User: How can a small protein grip a surface where hydrophobic side chains sit among charged ones? The target is a response regulator from the Rhizobium/Agrobacterium group, and the binder is a 64-residue minibinder.

Target sequence: MTEKPLHVLVAEKQALIAIEIEVVLTEVAGGKITVCLPRDMPLRLSETRYDVVLIDATIMPEQNRTRFDLIRSHDAGVVFLTSFDEVPGFNQPEPGFALLTKPFDEQRLLAAVFEAAANRDPMGTGSETKIKGNGADQGPNR

Starting binder: NVDDLAFTMREITEELIAAIAEWRRTLGPEEAAREARKEARHVRFYMKKHYPDFNQAEFDAAIQ

Co-folded model of the target and the binder:
């Protein structure tokens, strides 16, 4: 009954942001965290398997799309870090996509990472999708 | 191994000093001190884990 720890790649150029992500994910989720600069992400993806990649969104839609597609081709979910509530090139939900606005608190970080991981299986193993949210049975409108 | 060194100790220290200065400008002094203590704890944990020659006393002095 041991929960599988997530293996997370953090491709972040701002050191304090990367450090916060590593510390929070390690302490709260027990995950294995690797940190790199965004330009090194393709090499890291070729070296090992990850469940989720966190990477800065850019202002260039095509760059964001190319990076997303690369990460998804390695069966990992993507959390885009952004200073705004949007990612250029992404106007609707996609499998394995999540957005996290900087600055973020620990709860938003965890939620984004777990969402990206949970939704990464558009073609792999989706039959094991479990009902999440142990508090979902009671809507507040009783 | 060297991939965990994407950031240098100097770069991390300089970023924290700059963030503290920004928090002092944009937050009240109490909130800026709270943010500074939180981030300093995160940075110390990270540096101890990844940098064998980390000198905490020098780091603590530099961010004061």
């Amino acid at each position: 009954m041991t929960e599988k720890p997530l293996h997370v790649l953090v491709a972040e150029k701002q050191a304090l942001i990367a450090i916060e992500i590593e510390v929070v994910l390690t302490e709260v989720a027990g995950g294995k965290i690797t940190v790199c600069l965004p330009r090194d992400m393709p090499l890291r993806l070729s070296e090992t398997r990850y469940d989720v990649v966190l990477i800065d969104a850019t202002i260039m839609p095509e760059q964001n799309r190319t990076r997303f597609d690369l990460i998804r081709s390695h069966d990992a979910g993507v959390v885009f870090l952004t200073s705004f509530d949007e990612v250029p090139g992404f106007n609707q939900p996609e499998p394995g996509f999540a957005l996290l606005t900087k600055p973020f608190d620990e709860q938003r970080l965890l939620a984004a990472v777990f969402e990206a991981a949970a939704n990464r299986d558009p073609m792999g193993t989706g039959s094991e999708t479990k009902i999440k949210g142990n508090g979902a049975d009671q809507g507040p409108n009783r | 191994n060297v991939d965990d060194l994407a950031f240098t100790m100097r770069e991390i220290t300089e970023e924290l000093i700059a963030a503290i200065a920004e928090w002092r400008r944009t937050l009240g002094p109490e909130e800026a001190a709270r943010e500074a203590r939180k981030e300093a704890r995160h940075v110390r944990f990270y540096m101890k884990k990844h940098y064998p020659d980390f000198n905490q006393a020098e780091f603590d002095a530099a961010i004061q």

Advisor: The site centers on a target helix where nonpolar A15, L16, I19 and V23 lie beside acidic E20, E22 and E27, with V35 and C36 on a nearby strand. Covering nonpolar surface is generally favorable, while stripping water from a charge is costly. Every effect on binding described here, like every structure, comes from computational prediction rather than experiment. Each mutant is compared with the working design, meaning the best one so far.

User: What does L16E do in the binder's first helix?

Advisor: L16E is predicted to impair binding severely. Binder L16 rests against the target's own L16, whereas the mutant has no reliable placement. Glutamate probably suits that hydrocarbon neighbor poorly, so leucine stays.

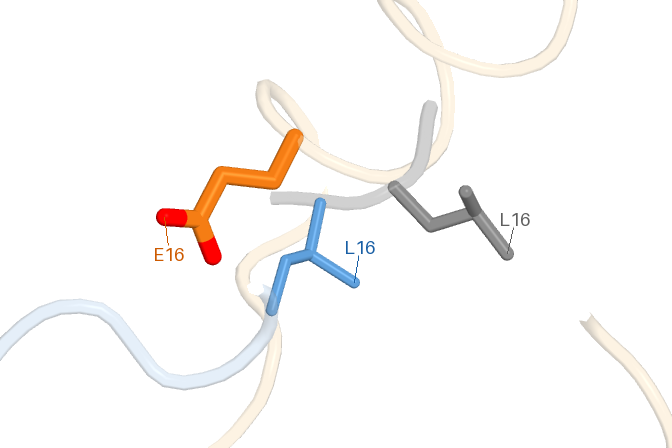
Binder replacement L16E beside target L16, with the old side chain gray, the new one orange and the target residue blue. These views use one predicted model apiece and draw its polar contacts as dashes; the text follows the consensus of the predictions, so the two can differ.

User: What about Y46R, in the second helix?

Advisor: Y46R is a far poorer predicted binder. The tyrosine lies against target I19 and E22, and with arginine the bound arrangement becomes uncertain. Although arginine could in principle pair with E22, it seems unable to stand in for the broad aromatic ring.

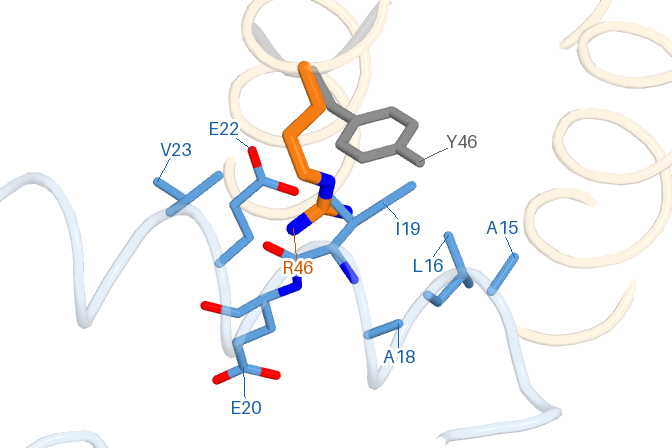
Y46R overlaid on the earlier pose, with target residues including I19, E22 and V23.

User: And K49N, further along that helix?

Advisor: K49N is predicted to boost binding greatly, and it enters the working design. The lysine forms a salt bridge with target E22, while asparagine makes no lasting target contact. Elsewhere, binder A6 gains contact with target V35, and binder E39 with target L16. The binder may settle better without the long lysine, but the local contacts alone do not explain the gain.

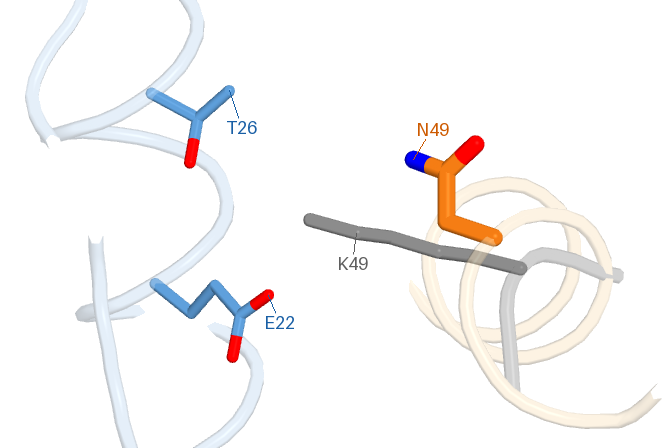
K49N with target E22 and T26.

User: How does F7M fare, in the binder's opening loop?

Advisor: Predicted binding is sharply reduced with F7M. Phenylalanine nestles among target K13, Q14, A15, A18, V35 and L37, and the methionine mutant cannot be placed with confidence. Methionine is also hydrophobic, so the ring's flat, rigid shape probably matters.

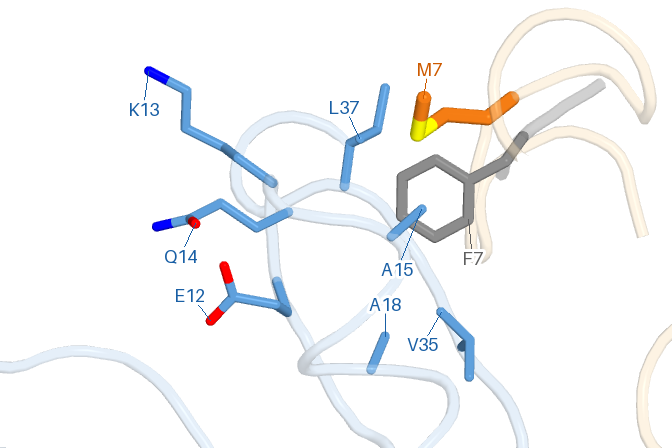
F7M superimposed on the earlier pose, with target residues including K13, Q14, A15, A18 and V35.

User: What happens with Y46L?

Advisor: Y46L is predicted to destabilize the complex greatly. Tyrosine spans target I19 and E22, but leucine yields no dependable bound structure. Together with the arginine mutant, this suggests that neither charge nor hydrophobicity alone replaces tyrosine's shape.

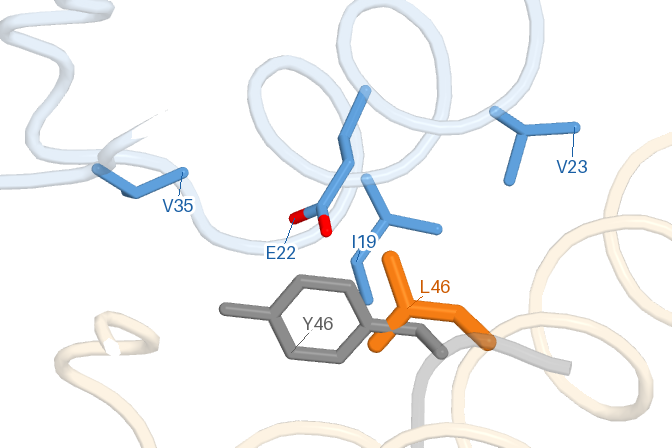
Y46L with target I19, E22, V23 and V35.

User: And its neighbor, F45V?

Advisor: F45V is predicted to improve binding and is carried forward alongside K49N. Both phenylalanine and valine lean on target V23. The compact valine may fit there more easily, though the unchanged partner leaves the reason open.

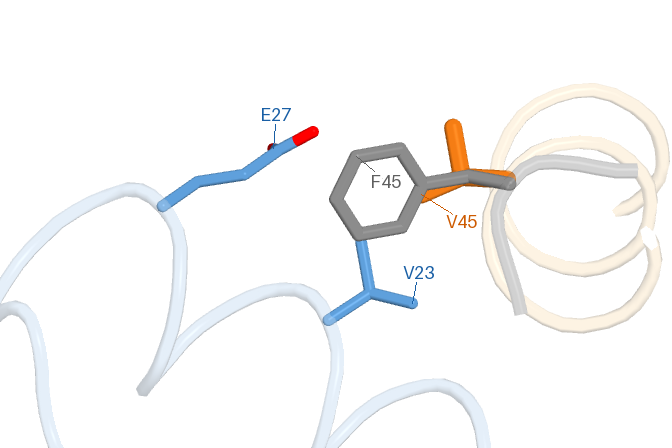
F45V with target V23 and E27.

User: What does R41H do in the second helix?

Advisor: R41H is predicted to diminish binding, so arginine stays. Its salt bridge to target E27 gives way to a glancing touch from histidine. Being shorter and mostly neutral, histidine probably lacks both the reach and the charge for that pairing.

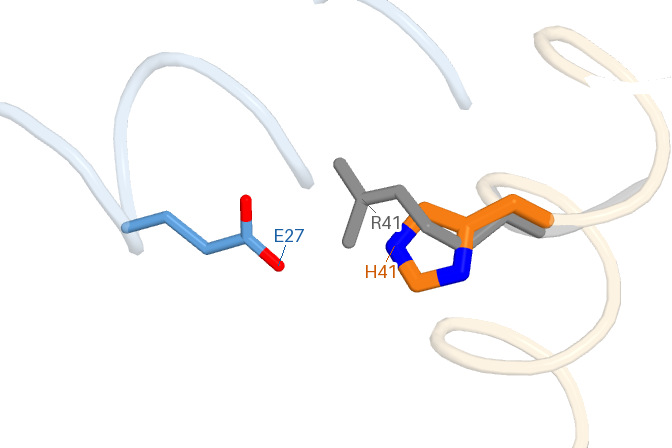
R41H with target E27.

User: What about H42F, one position along?

Advisor: Predicted binding is essentially unchanged with H42F, and histidine is retained. Histidine touches target V23, while phenylalanine extends over E20 and V24 as well. The wider coverage brings no evident benefit.

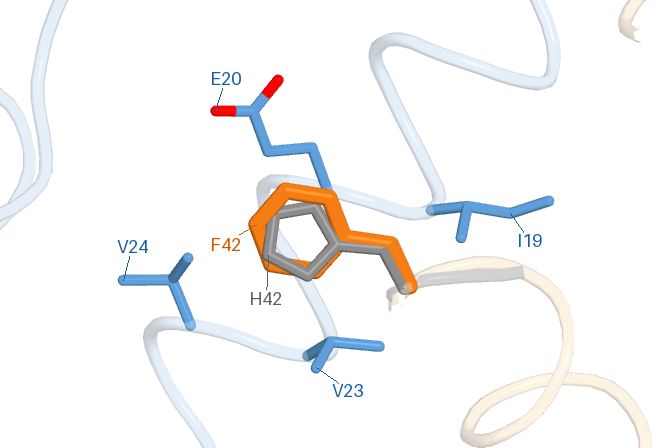
H42F with target I19, E20, V23 and V24.

User: How does Y46L fare with valine now at binder position 45?

Advisor: Y46L is again a much poorer predicted binder. Tyrosine's contacts with target I19 and E22 give way to an uncertain placement of the whole binder. A smaller neighbor apparently does not make the ring dispensable.

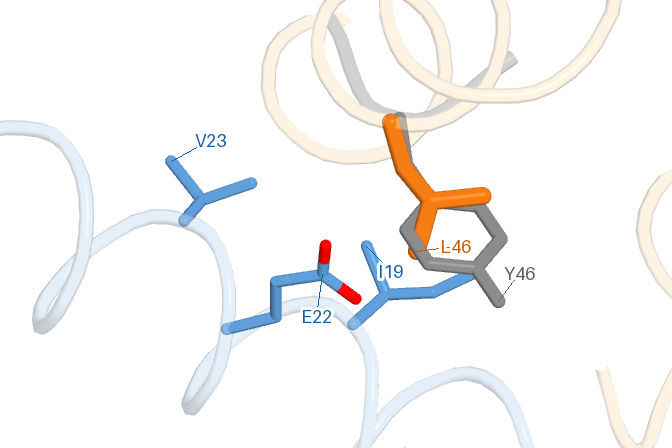
Y46L with target I19, E22 and V23.

User: And I12M, in the first helix?

Advisor: I12M is predicted to impair binding greatly. Isoleucine meets target I19, and no trustworthy pose emerges with methionine. The branched isoleucine may provide a snug fit that a longer, more flexible chain cannot reproduce.

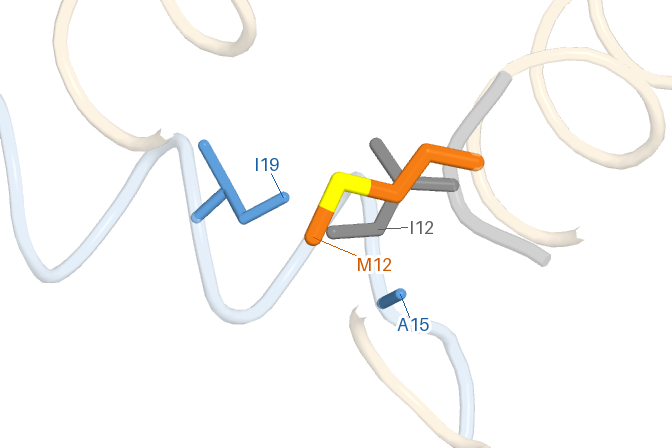
I12M with target A15 and I19.

User: What comes of V43M, in the second helix?

Advisor: With V43M, predicted binding is reduced. Either side chain reaches target I19, but in the mutant binder F7 and E15 both lose contact with target Q14, and E15 loses its hydrogen bond to the backbone of target L16. The extra bulk plausibly nudges the binder out of position, so valine stays.

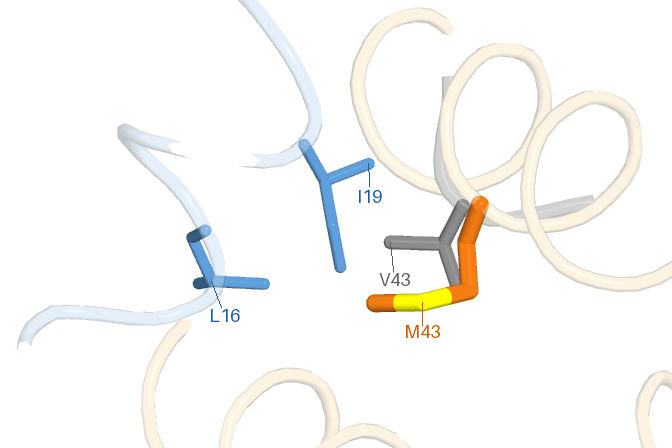
V43M with target L16 and I19.

User: What about E39N, a turn earlier in that helix?

Advisor: E39N is predicted to stabilize the complex, and it joins K49N and F45V in the working design. The glutamate sits close to target E20, another negative charge, while asparagine only grazes target L16. Relief of repulsion is a likelier cause than any new attraction.

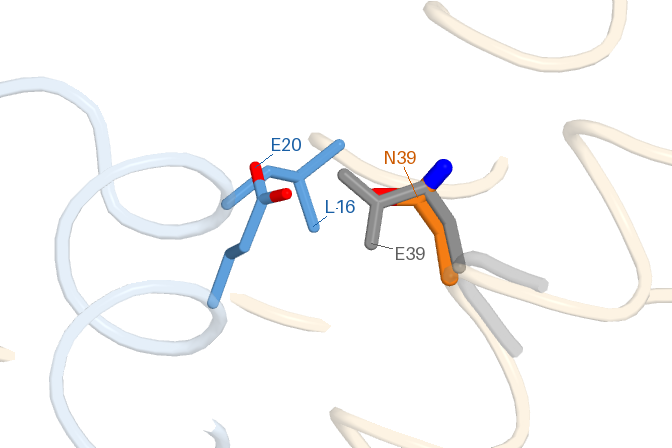
E39N with target L16 and E20.

User: What does F7D do in the loop?

Advisor: F7D is predicted to diminish binding drastically. Phenylalanine contacts target K13, Q14, A15, A18 and V35, whereas aspartate holds on to nothing consistently. Binder A6 also leaves target V35 and C36, and the backbone hydrogen bond from binder D4 to target R44 disappears. This suggests that the ring anchors the surrounding loop.

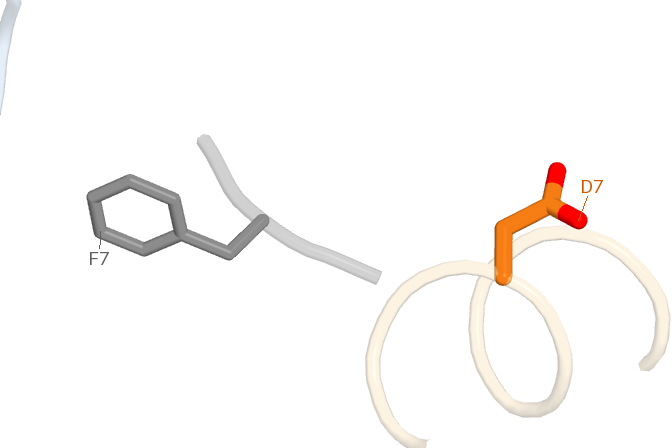
F7D with the old binder laid onto the new pose and no target residue near enough to draw.

User: And Y46L on the working design that carries E39N?

Advisor: Predicted binding is greatly reduced by Y46L here too. This time the mutant can be placed: leucine keeps tyrosine's contact with target I19 but loses E22. Binder F7 also slips from target Q14 and A18, and binder D4 loses its hydrogen bond to target R44. Tyrosine therefore seems to help seat the binder as a whole.

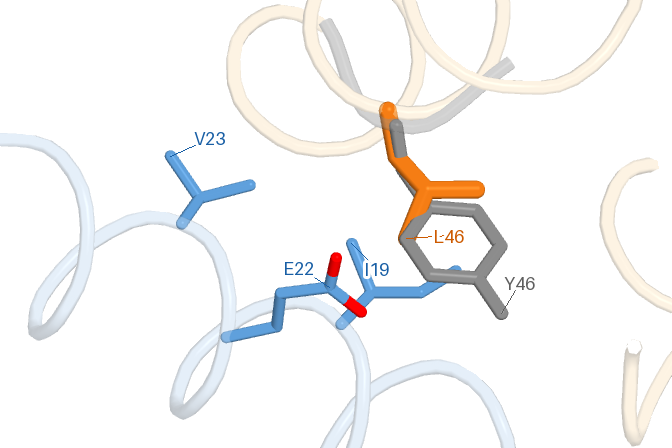
Y46L beside target I19, E22 and V23.

User: How does H42Y fare?

Advisor: H42Y leaves predicted binding about the same and is not adopted. Histidine now lies against target E20 and V23, and tyrosine adds V24. As with phenylalanine, reaching that extra residue appears to count for little.

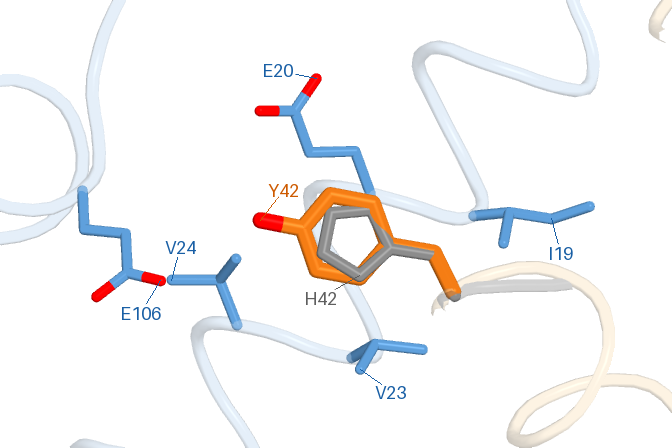
H42Y with target I19, E20, V23, V24 and E106.

User: And H42L?

Advisor: H42L is neither a better nor a poorer predicted binder, so histidine remains. Leucine keeps the contacts with target E20 and V23, and binder K38 gains a salt bridge to E20 without clear net benefit. Position 42 apparently does not need a ring.

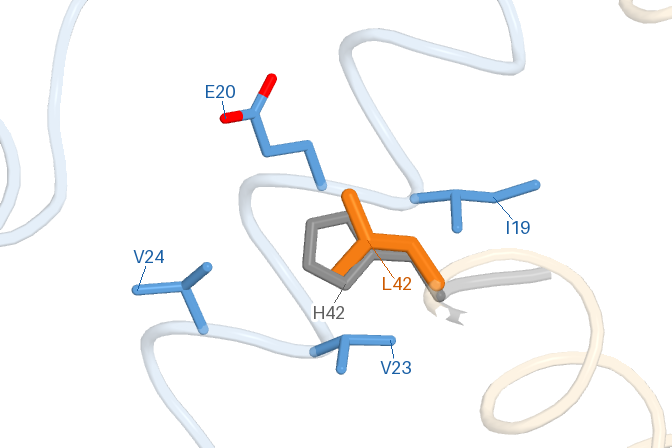
H42L with target I19, E20, V23 and V24.

User: What does A6P do in the loop?

Advisor: Predicted binding is effectively unchanged by A6P, and alanine is kept. Both residues sit against target V35, C36 and L37. The loop seems to accommodate proline's restricted backbone without profiting from it.

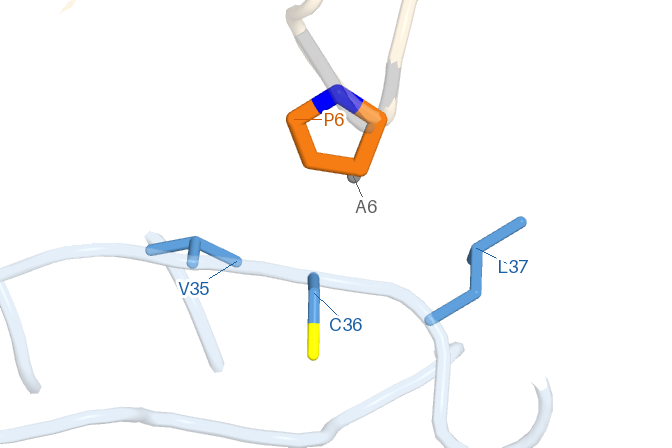
A6P with target V35, C36 and L37.

User: Which design is best overall?

Advisor: The design carrying E39N+F45V+K49N, which is a far better predicted binder than the start.

Its sequence: NVDDLAFTMREITEELIAAIAEWRRTLGPEEAAREARKNARHVRVYMKNHYPDFNQAEFDAAIQ

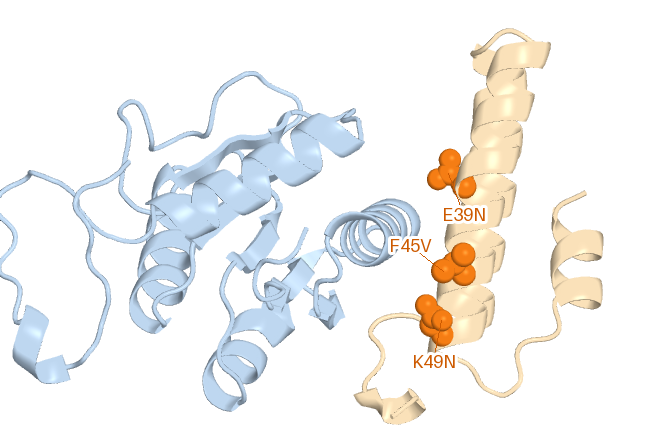
The final complex, with the target pale blue, the binder pale orange and the side chains from E39N+F45V+K49N as orange spheres.

User: What does this target want from a binder?

Advisor: The predictions favor aromatic anchors: binder F7 between the target's helix and V35, and binder Y46 across target I19 and E22. Around them they favor closely fitted aliphatic side chains, with binder I12 and V43 on target I19, binder L16 on target L16, and a small valine at binder position 45 on target V23.

Among polar positions, they favor arginine at binder 41 for pairing with target E27, and neutral asparagine at binder 39 and 49. The modelled interface also has hydrogen bonds from binder E15 to the backbone of target A15 and L16, from binder H50 to target E22, and from the backbone of binder D4 to target R44, though no mutant tests these directly. Binder position 42 tolerates phenylalanine, tyrosine or leucine, and position 6 accepts proline.

In the binder, the predictions argue against giving up either aromatic anchor, placing acidic residues at 7, 16 or 39, and putting methionine at 12 or 43. A salt bridge is best judged by its position, since predicted binding falls when R41 is replaced but rises greatly when K49 is.